# Exploring nanobody substitutions against a Rhizobacter protein

The target is phenol degradation protein meta from an unclassified Rhizobacter.

Target sequence, possibly a single domain: MYSPLTYHYSRDPDHQYVWMVGVERERPNGVVSGLTYFSNSFGQPSAYAYVGQRLTDFSDWNRLYAQWTAGLIYGYKPPFDDKVPLNYRGFSPGLVLTVGWQLTPTLSTQVNVLGNSALMFQLSAVVP

Starting nanobody, numbered sequentially along the chain: EVQLVESGGGLVQAGGSLRLSCVASGITNGLYRMAWYRQPPGNERDWVATIYRTLTEYADSVKGRFTVSRDNAKNTLYLQMNSLEPEDTATYYCWDILNDIWGQGTLVTVSS

Backbone model:
Amino acid sequence: MYSPLTYHYSRDPDHQYVWMVGVERERPNGVVSGLTYFSNSFGQPSAYAYVGQRLTDFSDWNRLYAQWTAGLIYGYKPPFDDKVPLNYRGFSPGLVLTVGWQLTPTLSTQVNVLGNSALMFQLSAVVP
Amino acid sequence: EVQLVESGGGLVQAGGSLRLSCVASGITNGLYRMAWYRQPPGNERDWVATIYRTLTEYADSVKGRFTVSRDNAKNTLYLQMNSLEPEDTATYYCWDILNDIWGQGTLVTVSS
């Protein structure tokens, strides 16, 4: 998966371009796990390792999915170590909520809610 | 563990039709993200079709002739092949993309 665009609804003047690349595995029961590497909103190299659940059964909305992940974020260091909660020596817990749309059987787009400060627009492709 | 068994292959005359089945066994979350591939004799596997829930995608060479469908009650993925041509001769495989599990394949031979 790859995200070239992140929309920020925060008013912090130190925000910089955010990019992300990562890998994610989805099991048949919807359990996901993954690892992302990204620049945080302040330009610091960061990583997020996670587990979570993808939810897909939305009645007449066959392409729609939702997802939550929880895990550990690393890379929010001084002077921006107070920009994420419970940050200890660059490590912080993370929770990401997601709404997505399956464009084709192998390509999807999604919006990730990053805390209370950002939305990330992501494209993902299934690699066989 | 999920296992996939294809069936329904055989010999058919050009212009004929055949329906392949892929039965999934084991603990599954339905046949969410599946594909059909085929391997012509002496060649590499070629993609035929992909299904994710109700979304389907087909190779250009089979569009309009092949239809993939799923019966969740039977844990079965189908490939309906119409207007068969001799170049459709191949061993057909189903693939569970999320678990990276392949079936053993079923041979389809189309005679002229």
């Amino acid at each position: 998966m790859y995200s070239p665009l992140t929309y920020h609804y925060s008013r912090d003047p130190d925000h910089q371009y955010v990019w992300m690349v990562g890998v994610e595995r989805e099991r048949p029961n919807g359990v996901v796990s993954g690892l992302t590497y990204f620049s945080n909103s302040f330009g610091q190299p960061s990583a997020y390792a996670y587990v979570g659940q993808r939810l897909t059964d939305f009645s007449d909305w066959n392409r729609l999915y939702a997802q939550w992940t929880a895990g550990l974020i690393y890379g929010y260091k001084p002077p921006f170590d107070d920009k994420v909660p419970l940050n200890y020596r660059g490590f912080s817990p993370g929770l990401v909520l997601t709404v997505g749309w399956q464009l084709t059987p192998t390509l999807s787009t999604q919006v990730n809610v990053l805390g209370n400060s950002a939305l990330m627009f992501q494209l993902s492709a299934v690699v066989p | 563990e999920v296992q996939l068994v294809e069936s329904g292959g055989g010999l058919v005359q050009a212009g004929g039709s055949l329906r392949l089945s892929c039965v999934a066994s084991g603990i599954t979350n339905g046949l969410y993200r599946m594909a059909w591939y085929r391997q012509p004799p002496g060649n590499e596997r070629d993609w035929v079709a992909t299904i994710y829930r109700t979304l389907t995608e087909y190779a250009d060479s089979v569009k309009g002739r092949f239809t993939v469908s799923r019966d969740n009650a039977k844990n079965t993925l189908y490939l309906q092949m119409n207007s068969l041509e001799p170049e459709d001769t191949a061993t057909y495989y189903c693939w569970d993309i999320l678990n990276d599990i392949w079936g053993q394949g079923t041979l389809v031979t189309v005679s002229s």

All structures and binding effects described here are computed predictions, not laboratory measurements.

## Variant 1: L55I

What happens when binder L55, in CDR2, becomes its isomer isoleucine?

Result: The predicted effect is positive. Leucine rests against target R63, Q102, T104 and P105, while isoleucine trades T104 for N62 and keeps the others. Branching closer to the backbone seems to suit this patch. L55I is carried forward as the current lead.

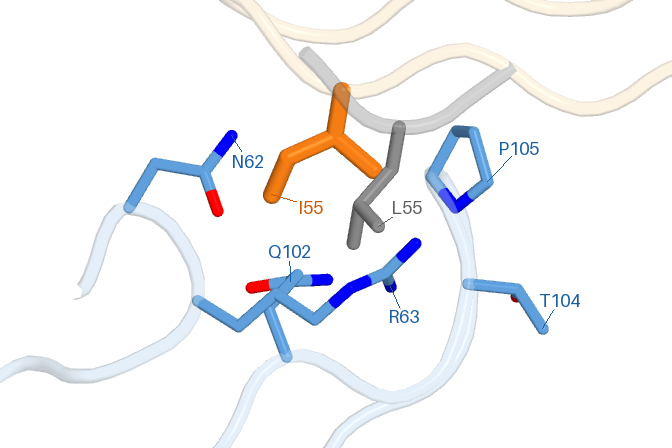
L55I beside target N62, R63, Q102, T104 and P105, with the old side chain gray, the new one orange and target residues blue. Each close-up shows one of several predicted models, with close polar atoms joined by dashes; the text goes by what most predictions agree on, which may be fewer bonds.

## Variant 2: R33W

Can tryptophan stand in for binder R33, in CDR1?

Result: The predicted effect is strongly negative. Arginine forms a salt bridge with target E26, hydrogen bonds to the backbone of P105 and lies against V126. With tryptophan, no reliable binding arrangement emerges. A rigid, neutral ring probably cannot reproduce arginine's reach and polar contacts.

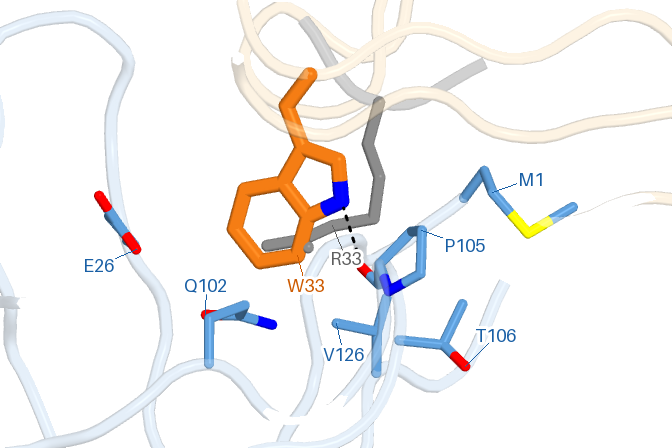
R33W with target E26, P105 and V126 among the surrounding residues.

## Variant 3: Y52T

Threonine keeps a hydroxyl but has no ring. How does it fare in place of binder Y52, in CDR2?

Result: This substitution has a large negative predicted effect. Tyrosine hydrogen bonds to target E26 and nestles against E26, Q102 and P105. The variant cannot be placed with confidence, plausibly because threonine is too short to span those residues.

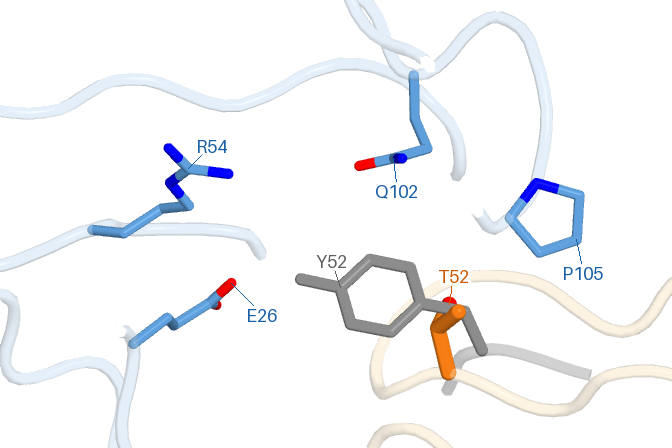
Y52T near target E26, R54, Q102 and P105.

## Variant 4: Y32L and I97V

What if two binder side chains shrink together, Y32 to leucine in CDR1 and I97 to valine in CDR3?

Result: Together they have a positive predicted effect. Tyrosine touches target P28 and hydrogen bonds to its backbone; leucine gives up that bond but contacts both E26 and P28. Binder position 97 stays peripheral, grazing target V126 and P128 and losing a faint touch with T106.

Elsewhere, binder R53 gains a hydrogen bond to the target's P28 backbone, and binder R33 loses its salt bridge with target E26. The benefit may come from this rearrangement, though neither substitution can be credited alone. Both join the current lead.

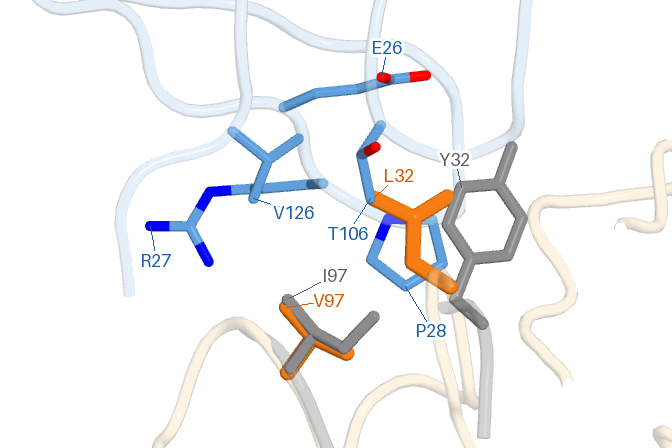
Y32L and I97V with target E26, R27, P28, T106 and V126.

## Variant 5: N29F and I55W

How does the binder respond to two new aromatics, phenylalanine for N29 in CDR1 and tryptophan for I55?

Result: The prediction is a strongly negative effect. In the current lead, N29 only brushes target R27 and P28, while I55 sits against target N62, R63, Q102 and P105. The variant has no dependable pose. Tryptophan may crowd its patch, but the phenylalanine could also be responsible.

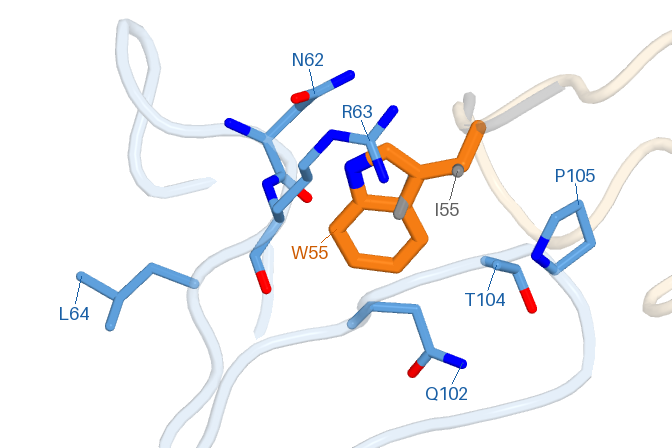
I55W, with the variant laid onto the earlier design's pose, near target N62, R63, Q102 and P105.

## Variant 6: R33Y and I55L

Suppose binder R33 becomes tyrosine while I55 returns to leucine. What follows?

Result: The pair's predicted effect is sharply negative. Arginine's hydrogen bond to the target's P105 backbone and its contact with V126 have no identifiable replacement, since the variant's placement is uncertain. Leucine at binder position 55 supports an interface in the starting design, so suspicion falls mainly on R33Y, although this variant does not isolate it.

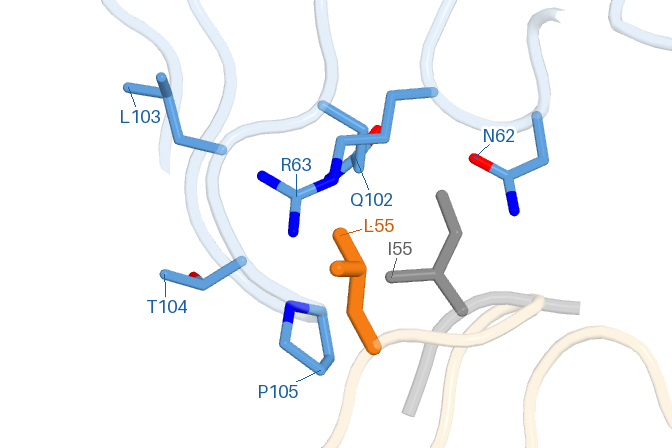
I55L among target N62, R63, Q102, T104 and P105.

## Variant 7: L32Y and R53I

What comes of restoring tyrosine at binder position 32 while replacing R53, in CDR2, with isoleucine?

Result: A large negative effect is predicted. In the current lead, R53 forms a salt bridge with target E26, hydrogen bonds to the P28 backbone and leans on T56. Binder L32 also contacts target E26 and P28. Isoleucine's side chain can make neither polar interaction, which may explain why no convincing complex emerges, but the tyrosine's share is unknown.

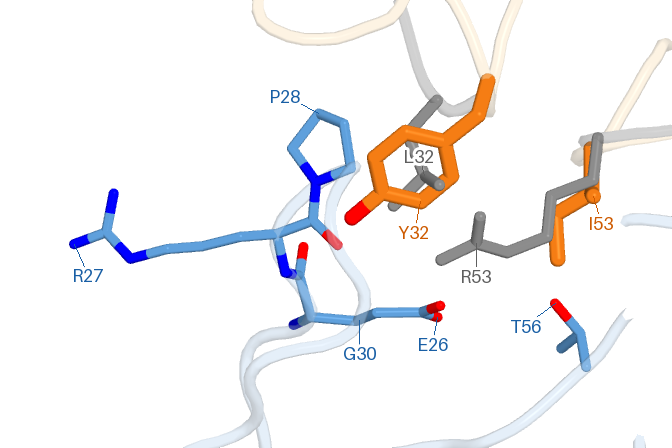
L32Y and R53I, with the variant laid onto the earlier design's pose, near target E26, P28 and T56.

## Variant 8: R33Y and Y52V

What if the binder gains a tyrosine at position 33 and trades the one at 52 for valine?

Result: The predicted effect is heavily negative. The substitutions remove the side chains that hydrogen bond to the target's P105 backbone and to its E26, and the binding mode becomes unclear. A ring at one position apparently does not compensate for removing one at the other.

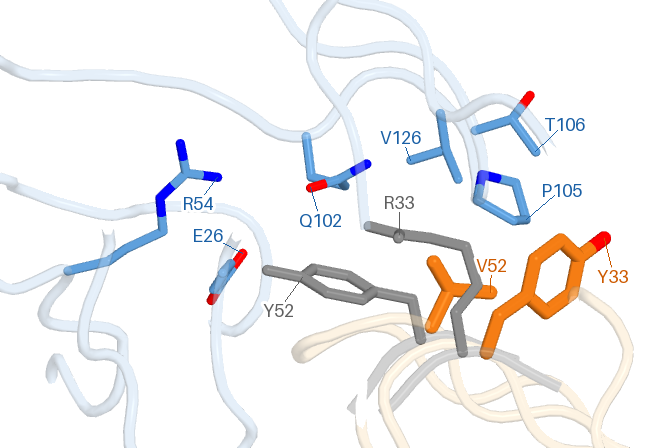
Y52V and R33Y with target E26, Q102, P105 and V126.

## Variant 9: G30L and Y52A

Binder G30, in CDR1, grows to leucine while Y52 shrinks to alanine. Which way does the balance tip?

Result: It tips to a strongly negative predicted effect. Glycine scarcely reaches target P28, whereas Y52 engages target E26, Q102 and P105. No trustworthy pose remains. Losing the tyrosine is a likely cause, given Y52T, though replacing a flexible glycine could also strain CDR1.

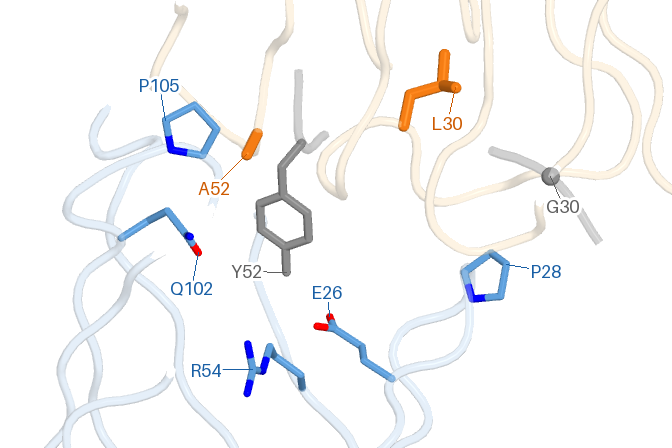
Y52A and G30L near target E26, P28, Q102 and P105.

## Variant 10: R33Y

What does tyrosine at binder position 33 do on its own?

Result: Even alone, its predicted effect is strongly negative, and the binder cannot be reliably positioned. R33Y could therefore suffice to explain variants 6 and 8. In the current lead, R33 has no salt bridge with target E26, so its value more likely lies in its hydrogen bond to the target's P105 backbone and its fit against V126.

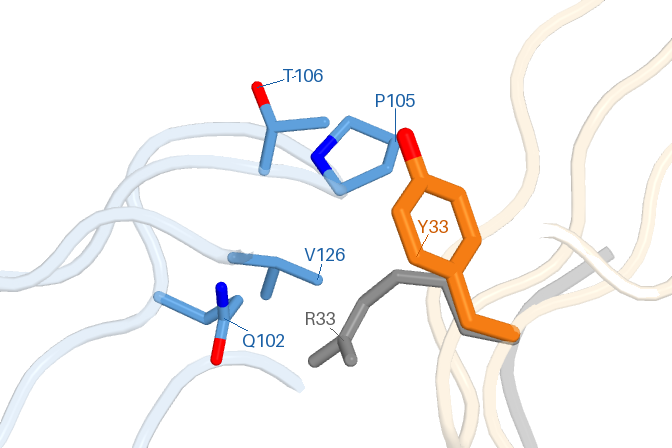
R33Y beside target Q102, P105, T106 and V126.

## Variant 11: T50F and E57N

Within the binder's CDR2, what happens when T50 becomes phenylalanine and E57 becomes asparagine?

Result: Here the predicted effect is negative. Threonine touches target P105, and phenylalanine adds Q102. Glutamate lies against target T104 and P105, whereas asparagine hydrogen bonds to R63 and the backbone of N62.

The whole pose shifts. Binder Y52 leaves target P105, and binder R53 and T54 lose their hydrogen bonds to target P28 and N62. Binder R33 and Y52 find new ones to target Q102 and R54, but R33 also approaches the like charge of R54. The new contacts seem not to repay the disruption, and the current lead stays.

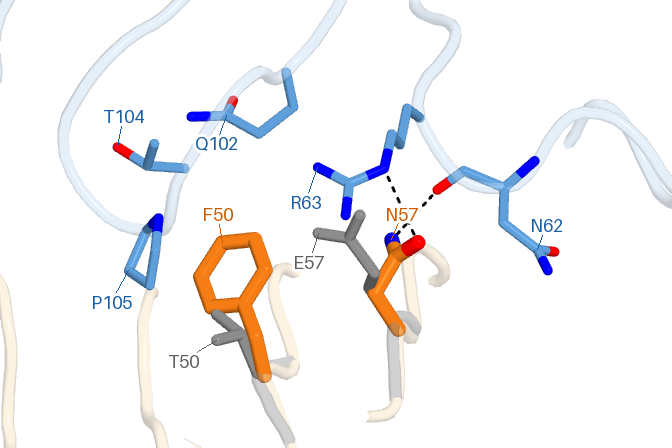
E57N and T50F, with the old binder laid onto the new pose, near target N62, R63, Q102, T104 and P105.

## Variant 12: L98D

Does it matter if hydrophobic L98, in the binder's CDR3, becomes a charged aspartate?

Result: It does, and the predicted effect is positive. Leucine skims target R25 and E26, and aspartate only grazes R25, but neighboring binder N99 gains a hydrogen bond to that arginine. An acidic side chain may suit the positive charge nearby and help the loop settle. L98D enters the current lead.

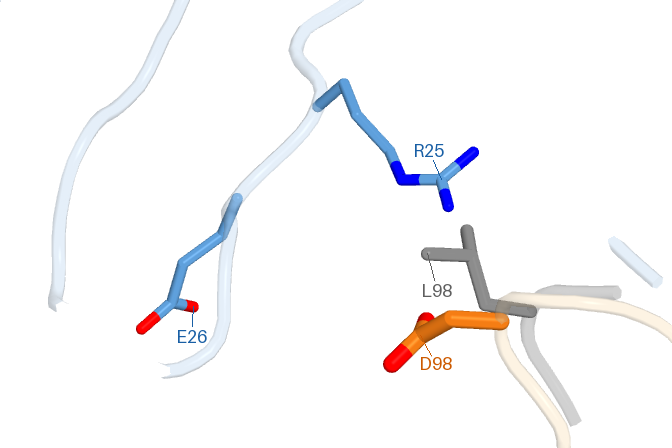
L98D beside target R25 and E26.

## Variant 13: L31T and T56A

What about trimming binder L31 to threonine in CDR1 and binder T56 to alanine in CDR2?

Result: The predicted effect is roughly neutral. Before and after, position 31 makes only glancing contact with target P28, as does position 56 with target P105. Binder N29 loses its packing against target P28 at no evident net cost. Neither substitution is kept.

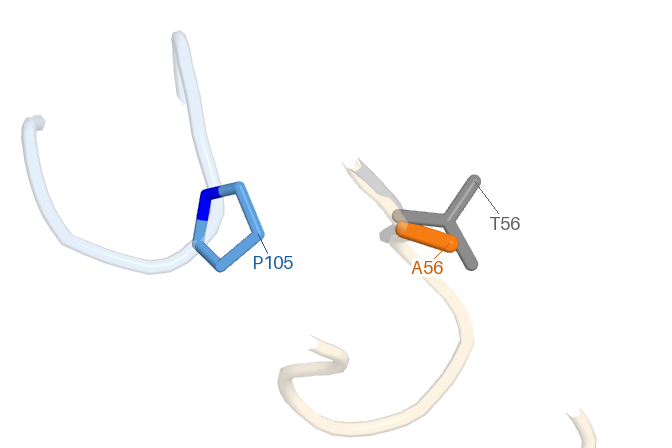
Binder T56A next to target P105.

## Variant 14: E57D

What happens if binder E57 keeps its charge but shortens by one carbon?

Result: Essentially no effect is predicted. Glutamate contacts target T104 and P105, while aspartate retains only P105. The contact with T104 thus appears dispensable. The current lead keeps E57.

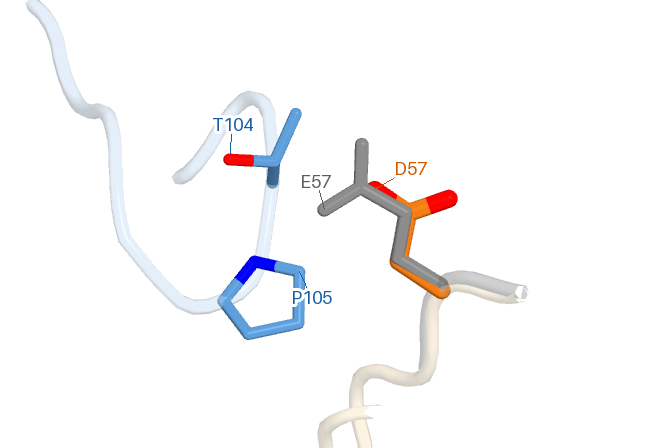
E57D alongside target T104 and P105.

## Variant 15: N99D

How does a negative charge at binder position 99, in CDR3, change things?

Result: The predicted effect is close to neutral. Asparagine's hydrogen bond to target R25 becomes a salt bridge with aspartate. The contacts alone do not explain the lack of gain; perhaps the cost of stripping water from the charges offsets their attraction. N99 stays.

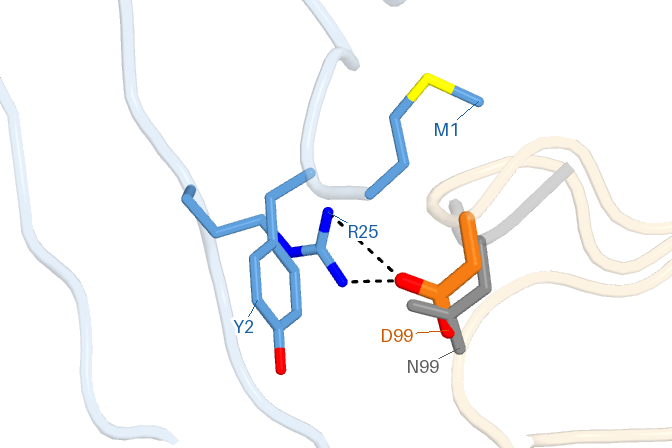
N99D with target M1, Y2 and R25.

## Variant 16: I51V

What follows when binder I51, in CDR2, becomes the smaller valine?

Result: This substitution has a negligible predicted effect. Both side chains only just reach target P105, so the extra carbon probably contributes little to the interface. The current lead is unchanged.

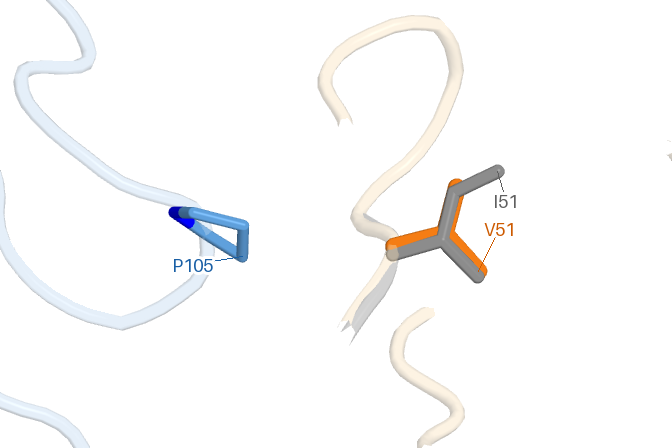
I51V next to target P105.

## Variant 17: R33Y and D98N

What if the binder sheds two opposite charges, with R33 becoming tyrosine and D98 becoming asparagine?

Result: The predicted effect is strongly negative. R33 engages the target's P105 backbone and V126, while D98 lightly touches target R25; without them, no credible pose is found. R33Y alone does comparable damage in variant 10, so little can be concluded about D98N.

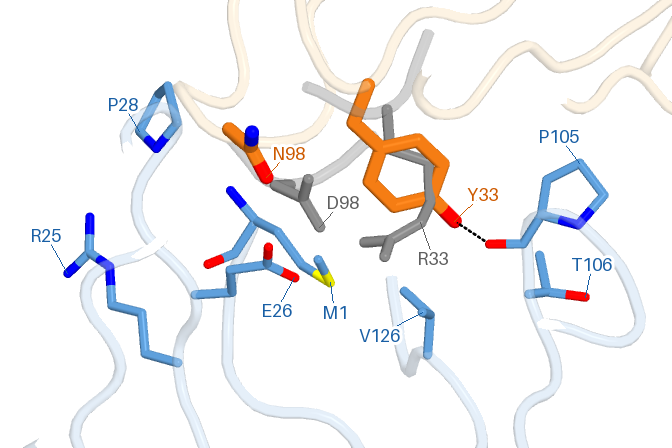
R33Y and D98N with target R25, E26, P105 and V126 among the surrounding residues.

## The resulting design

The best design is variant 12, which carries Y32L, L55I, I97V and L98D. Relative to the start, their combined predicted effect is strongly positive, and the interface is modelled with confidence.

Final sequence: EVQLVESGGGLVQAGGSLRLSCVASGITNGLLRMAWYRQPPGNERDWVATIYRTITEYADSVKGRFTVSRDNAKNTLYLQMNSLEPEDTATYYCWDVDNDIWGQGTLVTVSS

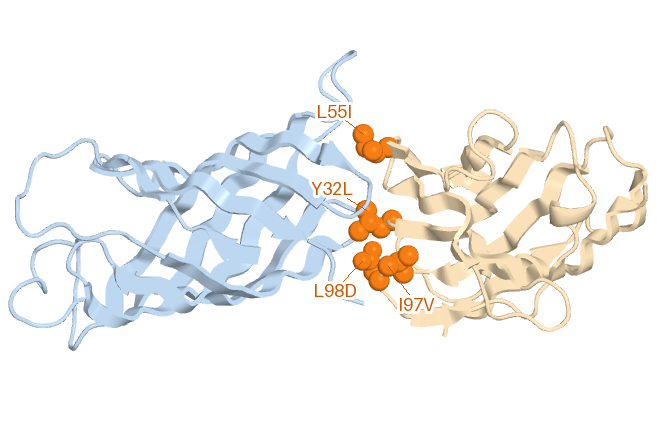
The whole final complex, with the target pale blue, the binder pale orange and the side chains that differ from the start as orange spheres.

## What does this target want from a binder?

The predictions favor a binder that combines polar contacts and close packing around target E26, P28 and P105. Arginine is preferred at binder position 33, where it reaches the target's P105 backbone, and tyrosine at 52, where it spans target E26, Q102 and P105. Binder R53 also appears important for engaging target E26 and P28, though it is changed only in a pair.

Around that core, the predictions favor isoleucine over leucine at binder position 55, and L32 with V97 as a combination. Near target R25, they prefer aspartate to leucine at binder position 98 and accept asparagine or aspartate at 99. Binder positions 31, 51, 56 and 57 tolerate the modest trims tried, without gain.

The predictions argue against aromatics at binder position 33, small side chains at 52, and the bulky pairing of F29 with W55. They also disfavor F50 with N57, which makes new hydrogen bonds but shifts the binder away from established contacts.